Interviewer: The target is the co-chaperone protein HscB homolog from Sutterellaceae: MADKLDMFQLLGVPRKFRVDQKALDEGYRRVELQVHPDRFASATPAMKRVAEQWSQRANEALSTLSDPLKRAVYLCESAGFPVNAENNTRMPVDFLMQQMEWREKFEAGKNSPEALAKLASVVQEEKTALVDRLAALLDDEQSPEKAVSEVRRLMFVDKMARDIAAAIHQ

The starting minibinder is: MARIRRRAREVLREFTPRQRRIARRQFRETVRMLRADPGETEREQQAAFNLWVIQMRTAFANE

Backbone model:
Amino acid sequence: MADKLDMFQLLGVPRKFRVDQKALDEGYRRVELQVHPDRFASATPAMKRVAEQWSQRANEALSTLSDPLKRAVYLCESAGFPVNAENNTRMPVDFLMQQMEWREKFEAGKNSPEALAKLASVVQEEKTALVDRLAALLDDEQSPEKAVSEVRRLMFVDKMARDIAAAIHQ
Amino acid sequence: MARIRRRAREVLREFTPRQRRIARRQFRETVRMLRADPGETEREQQAAFNLWVIQMRTAFANE
């Protein structure tokens, strides 16, 4: 882990939760310019595989670092603090009650565009608050251990947001 | 391979001890991939080495 090329390093951006999307895109383009298939059209299979490995790593880095949840997971786990939802699903009771309430509202209102829009707004507000707290914990306090619980909360909130979005798009 | 390993050691001097460990790991992966394919040539080795140098210098430029 400590000796592995970091995704932030690969794209040439600072290792922080708060990222500039344009800097991520620029870093991605820099790697792709060096490994683009056009540069290797006449290369041997071995050299093409080397170039493809770098391209795949750049794609994964962009995808991971462009998404706040994936970025937070990466920062926690690469610092040695796994966010394994399977082994530790203990959440505060008040958070679980909130999730149950949201799920009930979603099921009851999934055929009502107005109800879905209202719920989406509430869920988005919580998502924004969690992202802000993660930025403070990861960047300002440099406390990835403390961030793990907030990442787990964000996993639930993000899932609800995606489910609402899918129901609206139906 | 001896030639690019010698040149790699010279490039590694540009980096901090932590960066060198990362760069050596990436270099070994590149060598492994080159050796996995029959027909590897000195030209292929030089091209892969050049790519490794560019990627490592770019990755560490803001550290």

Designer: All the structures and binding outcomes we discuss are computed predictions, not measurements.

Interviewer: What happens to binding if we go with L51M?

Designer: It is predicted to stay roughly unchanged. Leu51, in the binder's third helix, rests against the target's Val35 and Trp54. Methionine keeps both contacts and also reaches target Phe40, while binder Glu44 gains a hydrogen bond to the backbone of target Thr44. Either hydrophobic side chain seems to suit this patch, and the starting design remains the incumbent.

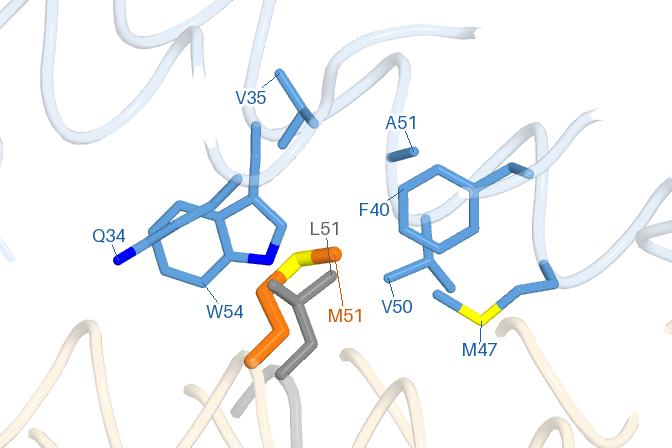
L51M is shown near target Val35, Phe40 and Trp54, with the old side chain gray, the new one orange and target residues blue. Each close-up shows one of several predicted models, with close polar atoms joined by dashes; the discussion ignores those that don't recur across predictions.

Interviewer: Will the target be bound less tightly after E29L and F60A?

Designer: Yes, far less tightly in the prediction. Binder Glu29, in the second helix, forms a salt bridge with target Arg57, and binder Phe60, in the third, grazes target Leu5 and Gln9. The mutant has no reliable bound arrangement. Losing the charge, the aromatic ring or both could be responsible.

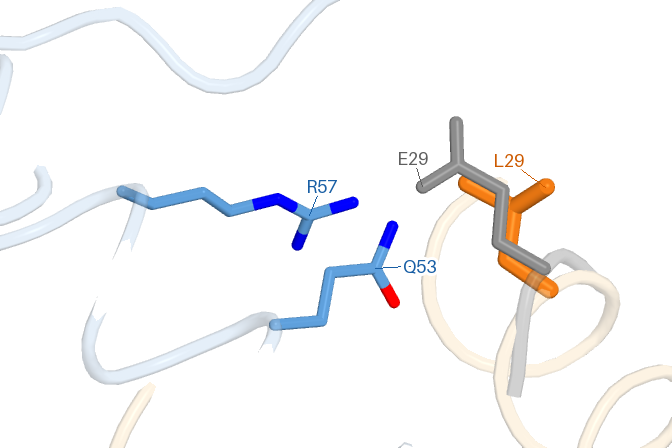
E29L is shown with target Gln53 and Arg57.

Interviewer: Does the E44R mutant hold on to the target more tightly?

Designer: Seemingly not; its modelled grip loosens greatly. Glu44, in the binder's third helix, lies against target Thr44 and hydrogen bonds to it. With arginine, the binder cannot be placed with confidence, suggesting that a longer, positive side chain fits poorly here.

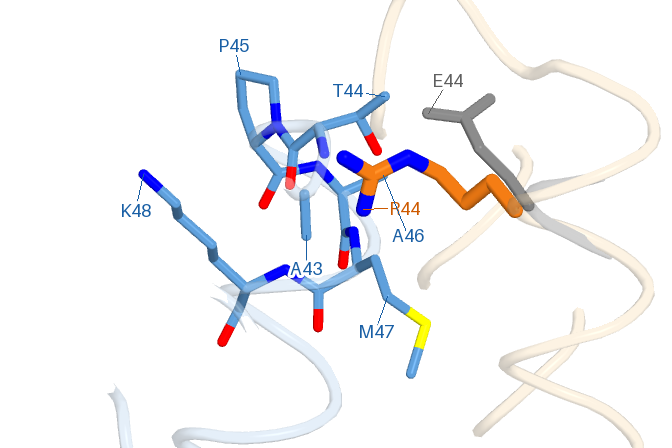
E44R is overlaid on the incumbent's pose near target Thr44, Met47 and Lys48.

Interviewer: Does E44D make the binder stick better?

Designer: Yes, it greatly improves predicted binding. Aspartate keeps the hydrogen bond and packing with target Thr44 and adds contact with target Met47. It has glutamate's charge but is one carbon shorter, which may allow a snugger fit. This mutant becomes the incumbent.

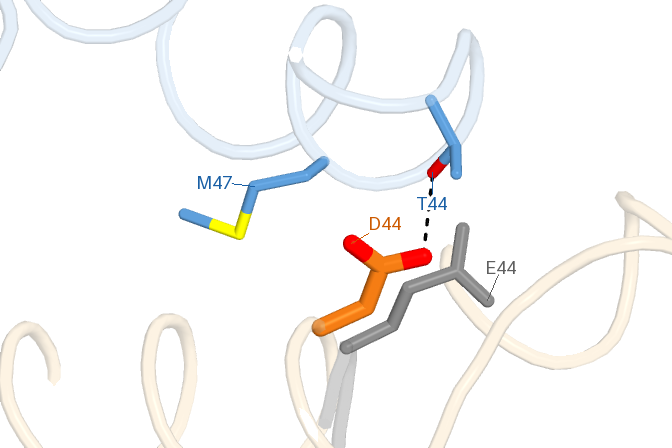
E44D is shown with target Thr44 and Met47.

Interviewer: What happens if we add D37V?

Designer: Predicted binding gets weaker. Asp37, in a binder loop, touches target Ala46 and hydrogen bonds to its backbone. Valine still touches it, but its side chain cannot make that bond, which probably contributes to the decline. Elsewhere, binder Glu29, Met33 and Asp44 lose their respective contacts with target Gln53, Arg49 and Met47.

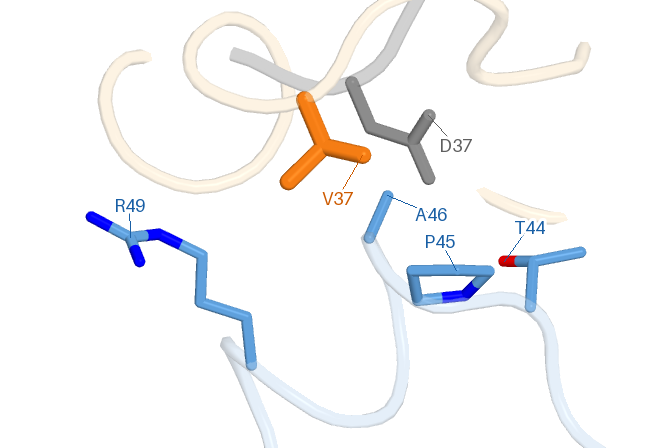
D37V is shown near target Ala46 and Arg49.

Interviewer: Will the target be bound less tightly after A59T?

Designer: Yes, a far looser hold is expected. Ala59, in the binder's third helix, sits against target Gln9, and the mutant yields no trustworthy complex. Threonine is larger and branches near the backbone, so it may crowd this spot or unsettle the helix.

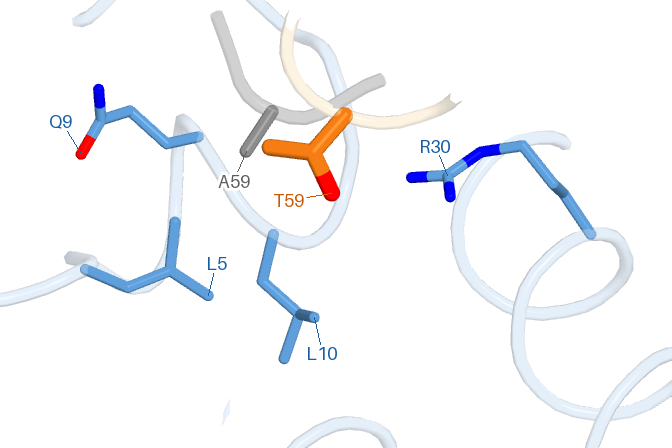
A59T is shown near target Leu5, Gln9 and Leu10.

Interviewer: Does the mutant with E29S and D44Y hold on more tightly?

Designer: Seemingly not; its predicted grip is much weaker. In the incumbent, binder Glu29 hydrogen bonds to target Gln53, and binder Asp44 engages target Thr44 and Met47. The mutant's placement is uncertain. Serine may be too short or tyrosine too bulky, but their effects cannot be separated.

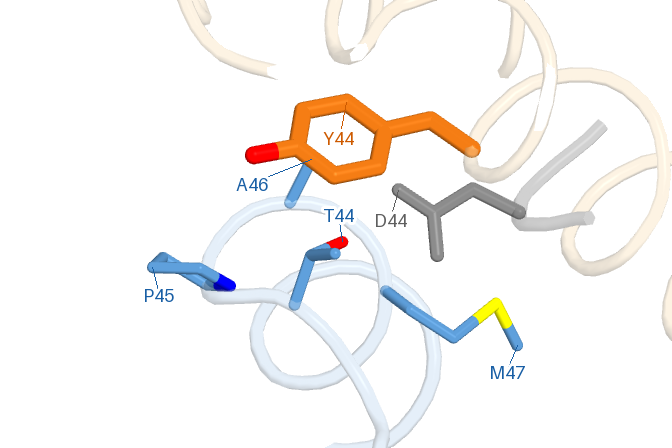
D44Y is shown near target Thr44, Ala46 and Met47.

Interviewer: Do F60Y and N62M make the binder stick better?

Designer: No, they make computed binding far worse. Binder Phe60 only brushes target Gln9, while Asn62, in the binder's terminal loop, hydrogen bonds to the backbone of target Gly12. Tyrosine adds a hydroxyl and methionine removes a polar amide. With no dependable structure for the mutant, neither can be singled out.

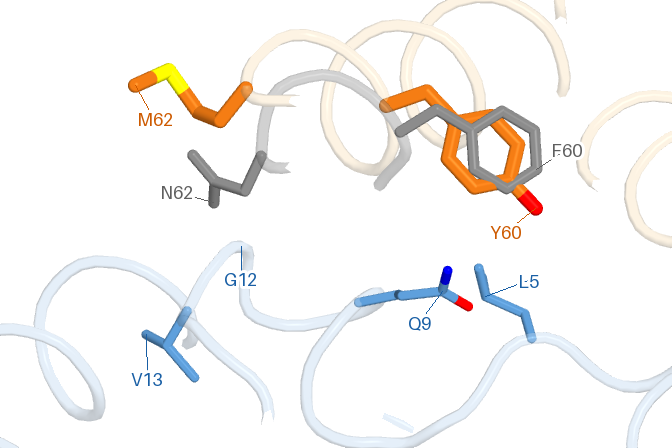
F60Y and N62M are shown near target Gln9 and Gly12.

Interviewer: What happens to binding with E29S and M33Y?

Designer: It is predicted to get much weaker, with no clear binding position. Met33, in the binder's second helix, nestles among target Arg49, Val50 and Gln53, where a rigid ring may fit less easily than a flexible chain. Shortening binder Glu29 could also cost its hydrogen bond to target Gln53.

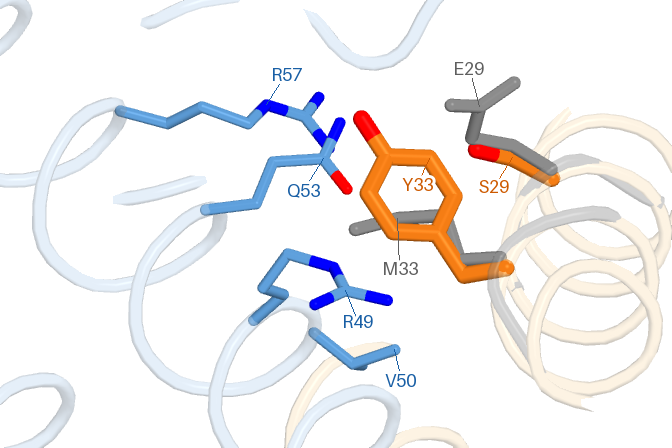
M33Y and E29S are shown with target Arg49, Val50, Gln53 and Arg57.

Interviewer: Will the target be bound less tightly after A59H?

Designer: Yes, far less tightly, according to the prediction. Alanine fits against target Gln9, whereas histidine leaves the binder without a convincing placement. Since threonine and histidine each do this alone, the position probably needs a small side chain. The incumbent still carries only E44D.

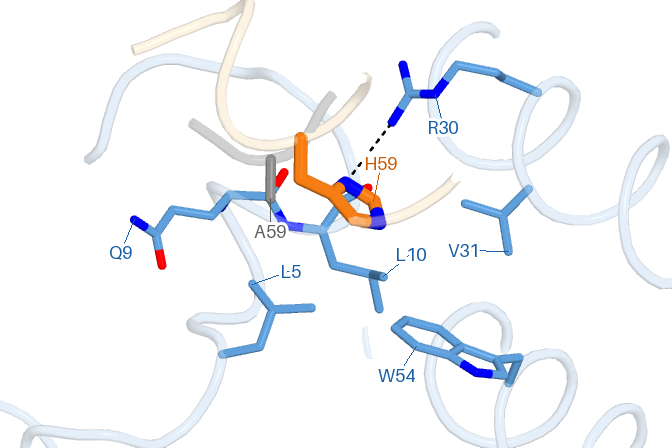
A59H is shown near target Leu5, Gln9 and Leu10.

Interviewer: Does the mutant with I54F and T58L hold on more tightly?

Designer: Seemingly yes, and the predicted gain is large. Both sit in the binder's third helix. Isoleucine meets target Gln34, while phenylalanine spreads across target Arg30, Val31 and Gln34. Threonine meets target Arg30, while leucine instead reaches target Leu11 and Gly12. Broader hydrophobic packing plausibly outweighs a lost contact between binder Met56 and target Trp54. The credit belongs to the pair, and both join the incumbent.

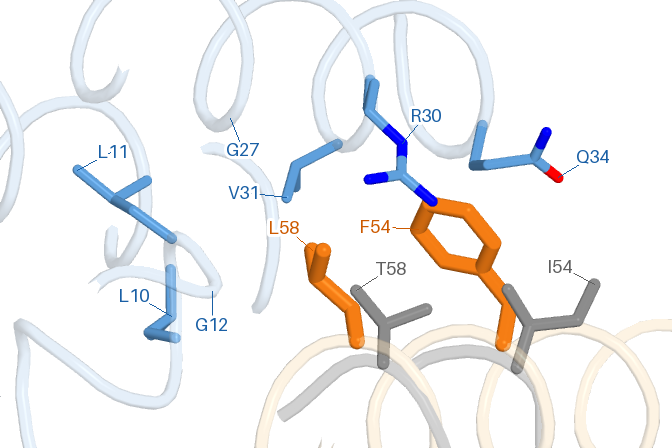
T58L and I54F are shown near target Leu11, Gly12, Arg30, Val31 and Gln34.

Interviewer: Do R21N and I22R make the binder stick better?

Designer: No, predicted binding stays about where it was. In the binder's second helix, asparagine gives up Arg21's salt bridge to target Asp3. The arginine replacing Ile22 keeps contact with target Asp3 but loses Leu5. Binder Asn62 also loses its hydrogen bond, while binder Arg25, Met56 and Ala59 gain contacts with target Asp3, Trp54 and Leu5, respectively. These shifts may cancel out, and the incumbent stands.

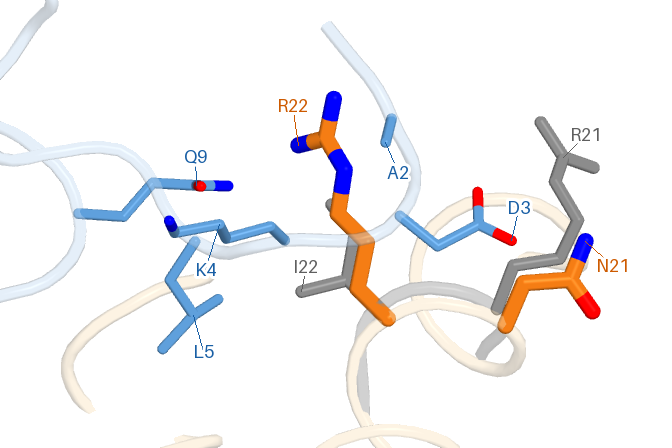
I22R and R21N are shown near target Asp3, Lys4 and Leu5.

Interviewer: What happens if we go with E29R and E40V?

Designer: Predicted binding improves, and both enter the incumbent. Beforehand, binder Glu29 is modelled in a salt bridge with target Arg57. Arginine instead hydrogen bonds to target Gln53, bringing a like charge close to Arg57. Binder loop position 40 only skims target Thr44 and Ala46 with either side chain.

Elsewhere, binder Ile22 gains target Lys4, binder Leu51 gains target Gln34 and Phe40, and binder Leu34 loses target Ala46. The extra packing may help, but the contacts at the replaced positions do not readily explain the improvement.

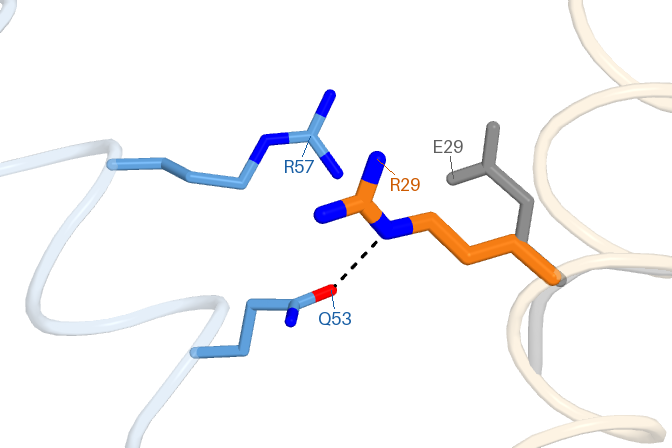
E29R is shown with target Gln53 and Arg57.

Interviewer: Will the target be bound less tightly after L58M?

Designer: No, about equally tightly in the prediction. Methionine keeps leucine's contacts with target Leu11 and Gly12 and extends to Gly27, Arg30 and Val31. However, binder Phe54 loses its contact with that valine, so the two binder residues may be competing for the same surface. The incumbent keeps leucine.

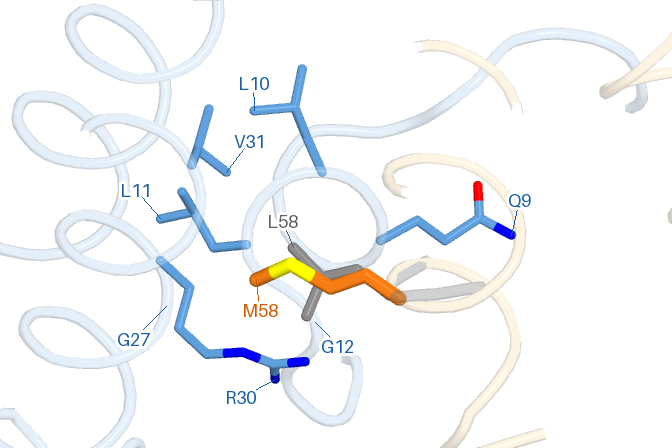
L58M is shown near target Leu11, Gly12, Gly27, Arg30 and Val31.

Interviewer: Does the mutant with D44I and N62S hold on more tightly?

Designer: Seemingly not; its computed grip loosens sharply, and where it sits is unclear. Isoleucine's side chain cannot reproduce binder Asp44's hydrogen bond to target Thr44. Binder Asn62 now leans on target Pro14, which serine might not reach. Either loss could matter.

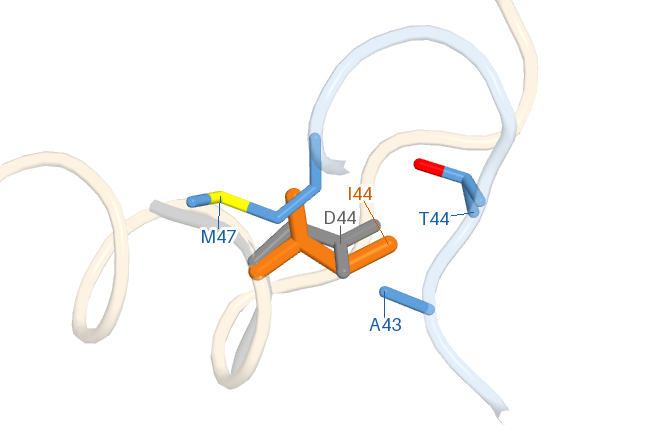
D44I is overlaid on the incumbent's pose near target Ala43, Thr44 and Met47.

Interviewer: Do G39I and L58I make the binder stick better?

Designer: No, they make predicted binding worse. Binder loop position 39 hardly meets target Thr44 either way. At binder position 58, isoleucine only brushes target Leu11 and Gly12, where leucine is well seated. Binder Phe54 and Asn62 lose target Val31 and Pro14, respectively, although binder Asp37 gains a salt bridge with target Arg49. Looser packing is a plausible cause, as is losing glycine's flexibility.

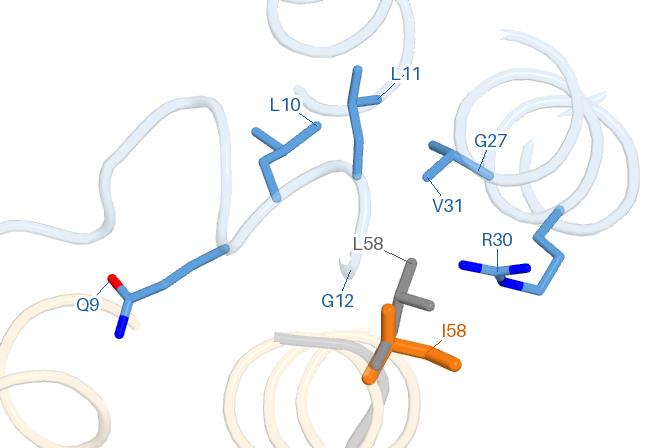
L58I is shown near target Leu11, Gly12 and Arg30.

Interviewer: What happens to binding with M33I and Q55R?

Designer: It is predicted to get far weaker. Isoleucine retains methionine's contacts with target Arg49, Val50 and Gln53. In the binder's third helix, arginine retains glutamine's contacts with target Val31 and Trp54 and adds a hydrogen bond to target Gln34. Binder Thr30 also gains target Val50.

Those contacts do not explain the drop. The cost may lie nearby, where binder Leu51 loses target Phe40 and Ala51, and binder Phe54 loses target Arg30. Neither replacement is kept.

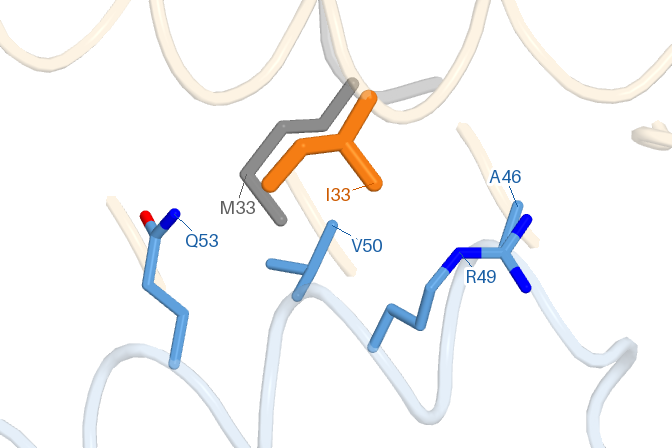
M33I is shown near target Arg49, Val50 and Gln53.

Interviewer: Which design comes out best overall?

Designer: The one carrying E29R, E40V, E44D, I54F and T58L. It is predicted to bind far better than the start, with a confidently modelled interface. Its sequence is: MARIRRRAREVLREFTPRQRRIARRQFRRTVRMLRADPGVTERDQQAAFNLWVFQMRLAFANE

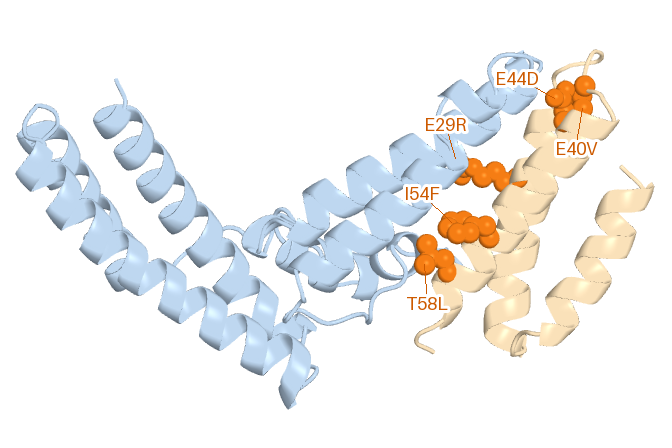
The whole final complex is shown with the target pale blue, the binder pale orange and the side chains that differ from the start as orange spheres.

Interviewer: What does this target want from a binder?

Designer: The predictions favor a hydrophobic face on the binder's third helix: Leu51 against target Val35, Phe40 and Trp54, Phe54 across target Arg30, Val31 and Gln34, and Leu58 beside target Leu11 and Gly12. Methionine serves about as well at 51 or 58. They also favor short acidic side chains at binder positions 37 and 44, hydrogen bonding to target Ala46 and Thr44, and a small alanine at 59.

On the second helix, the preferred design sets Met33 against target Val50, with hydrogen bonds from Gln26 to target Arg57 and from Arg29 to target Gln53. The support for that arginine comes only alongside binder Val40.

The clearest things to avoid in the binder are arginine at 44, valine at 37 and larger side chains at 59. The other unfavorable replacements come in pairs, so their individual costs are uncertain. An added contact need not improve predicted binding, especially when neighboring residues lose theirs.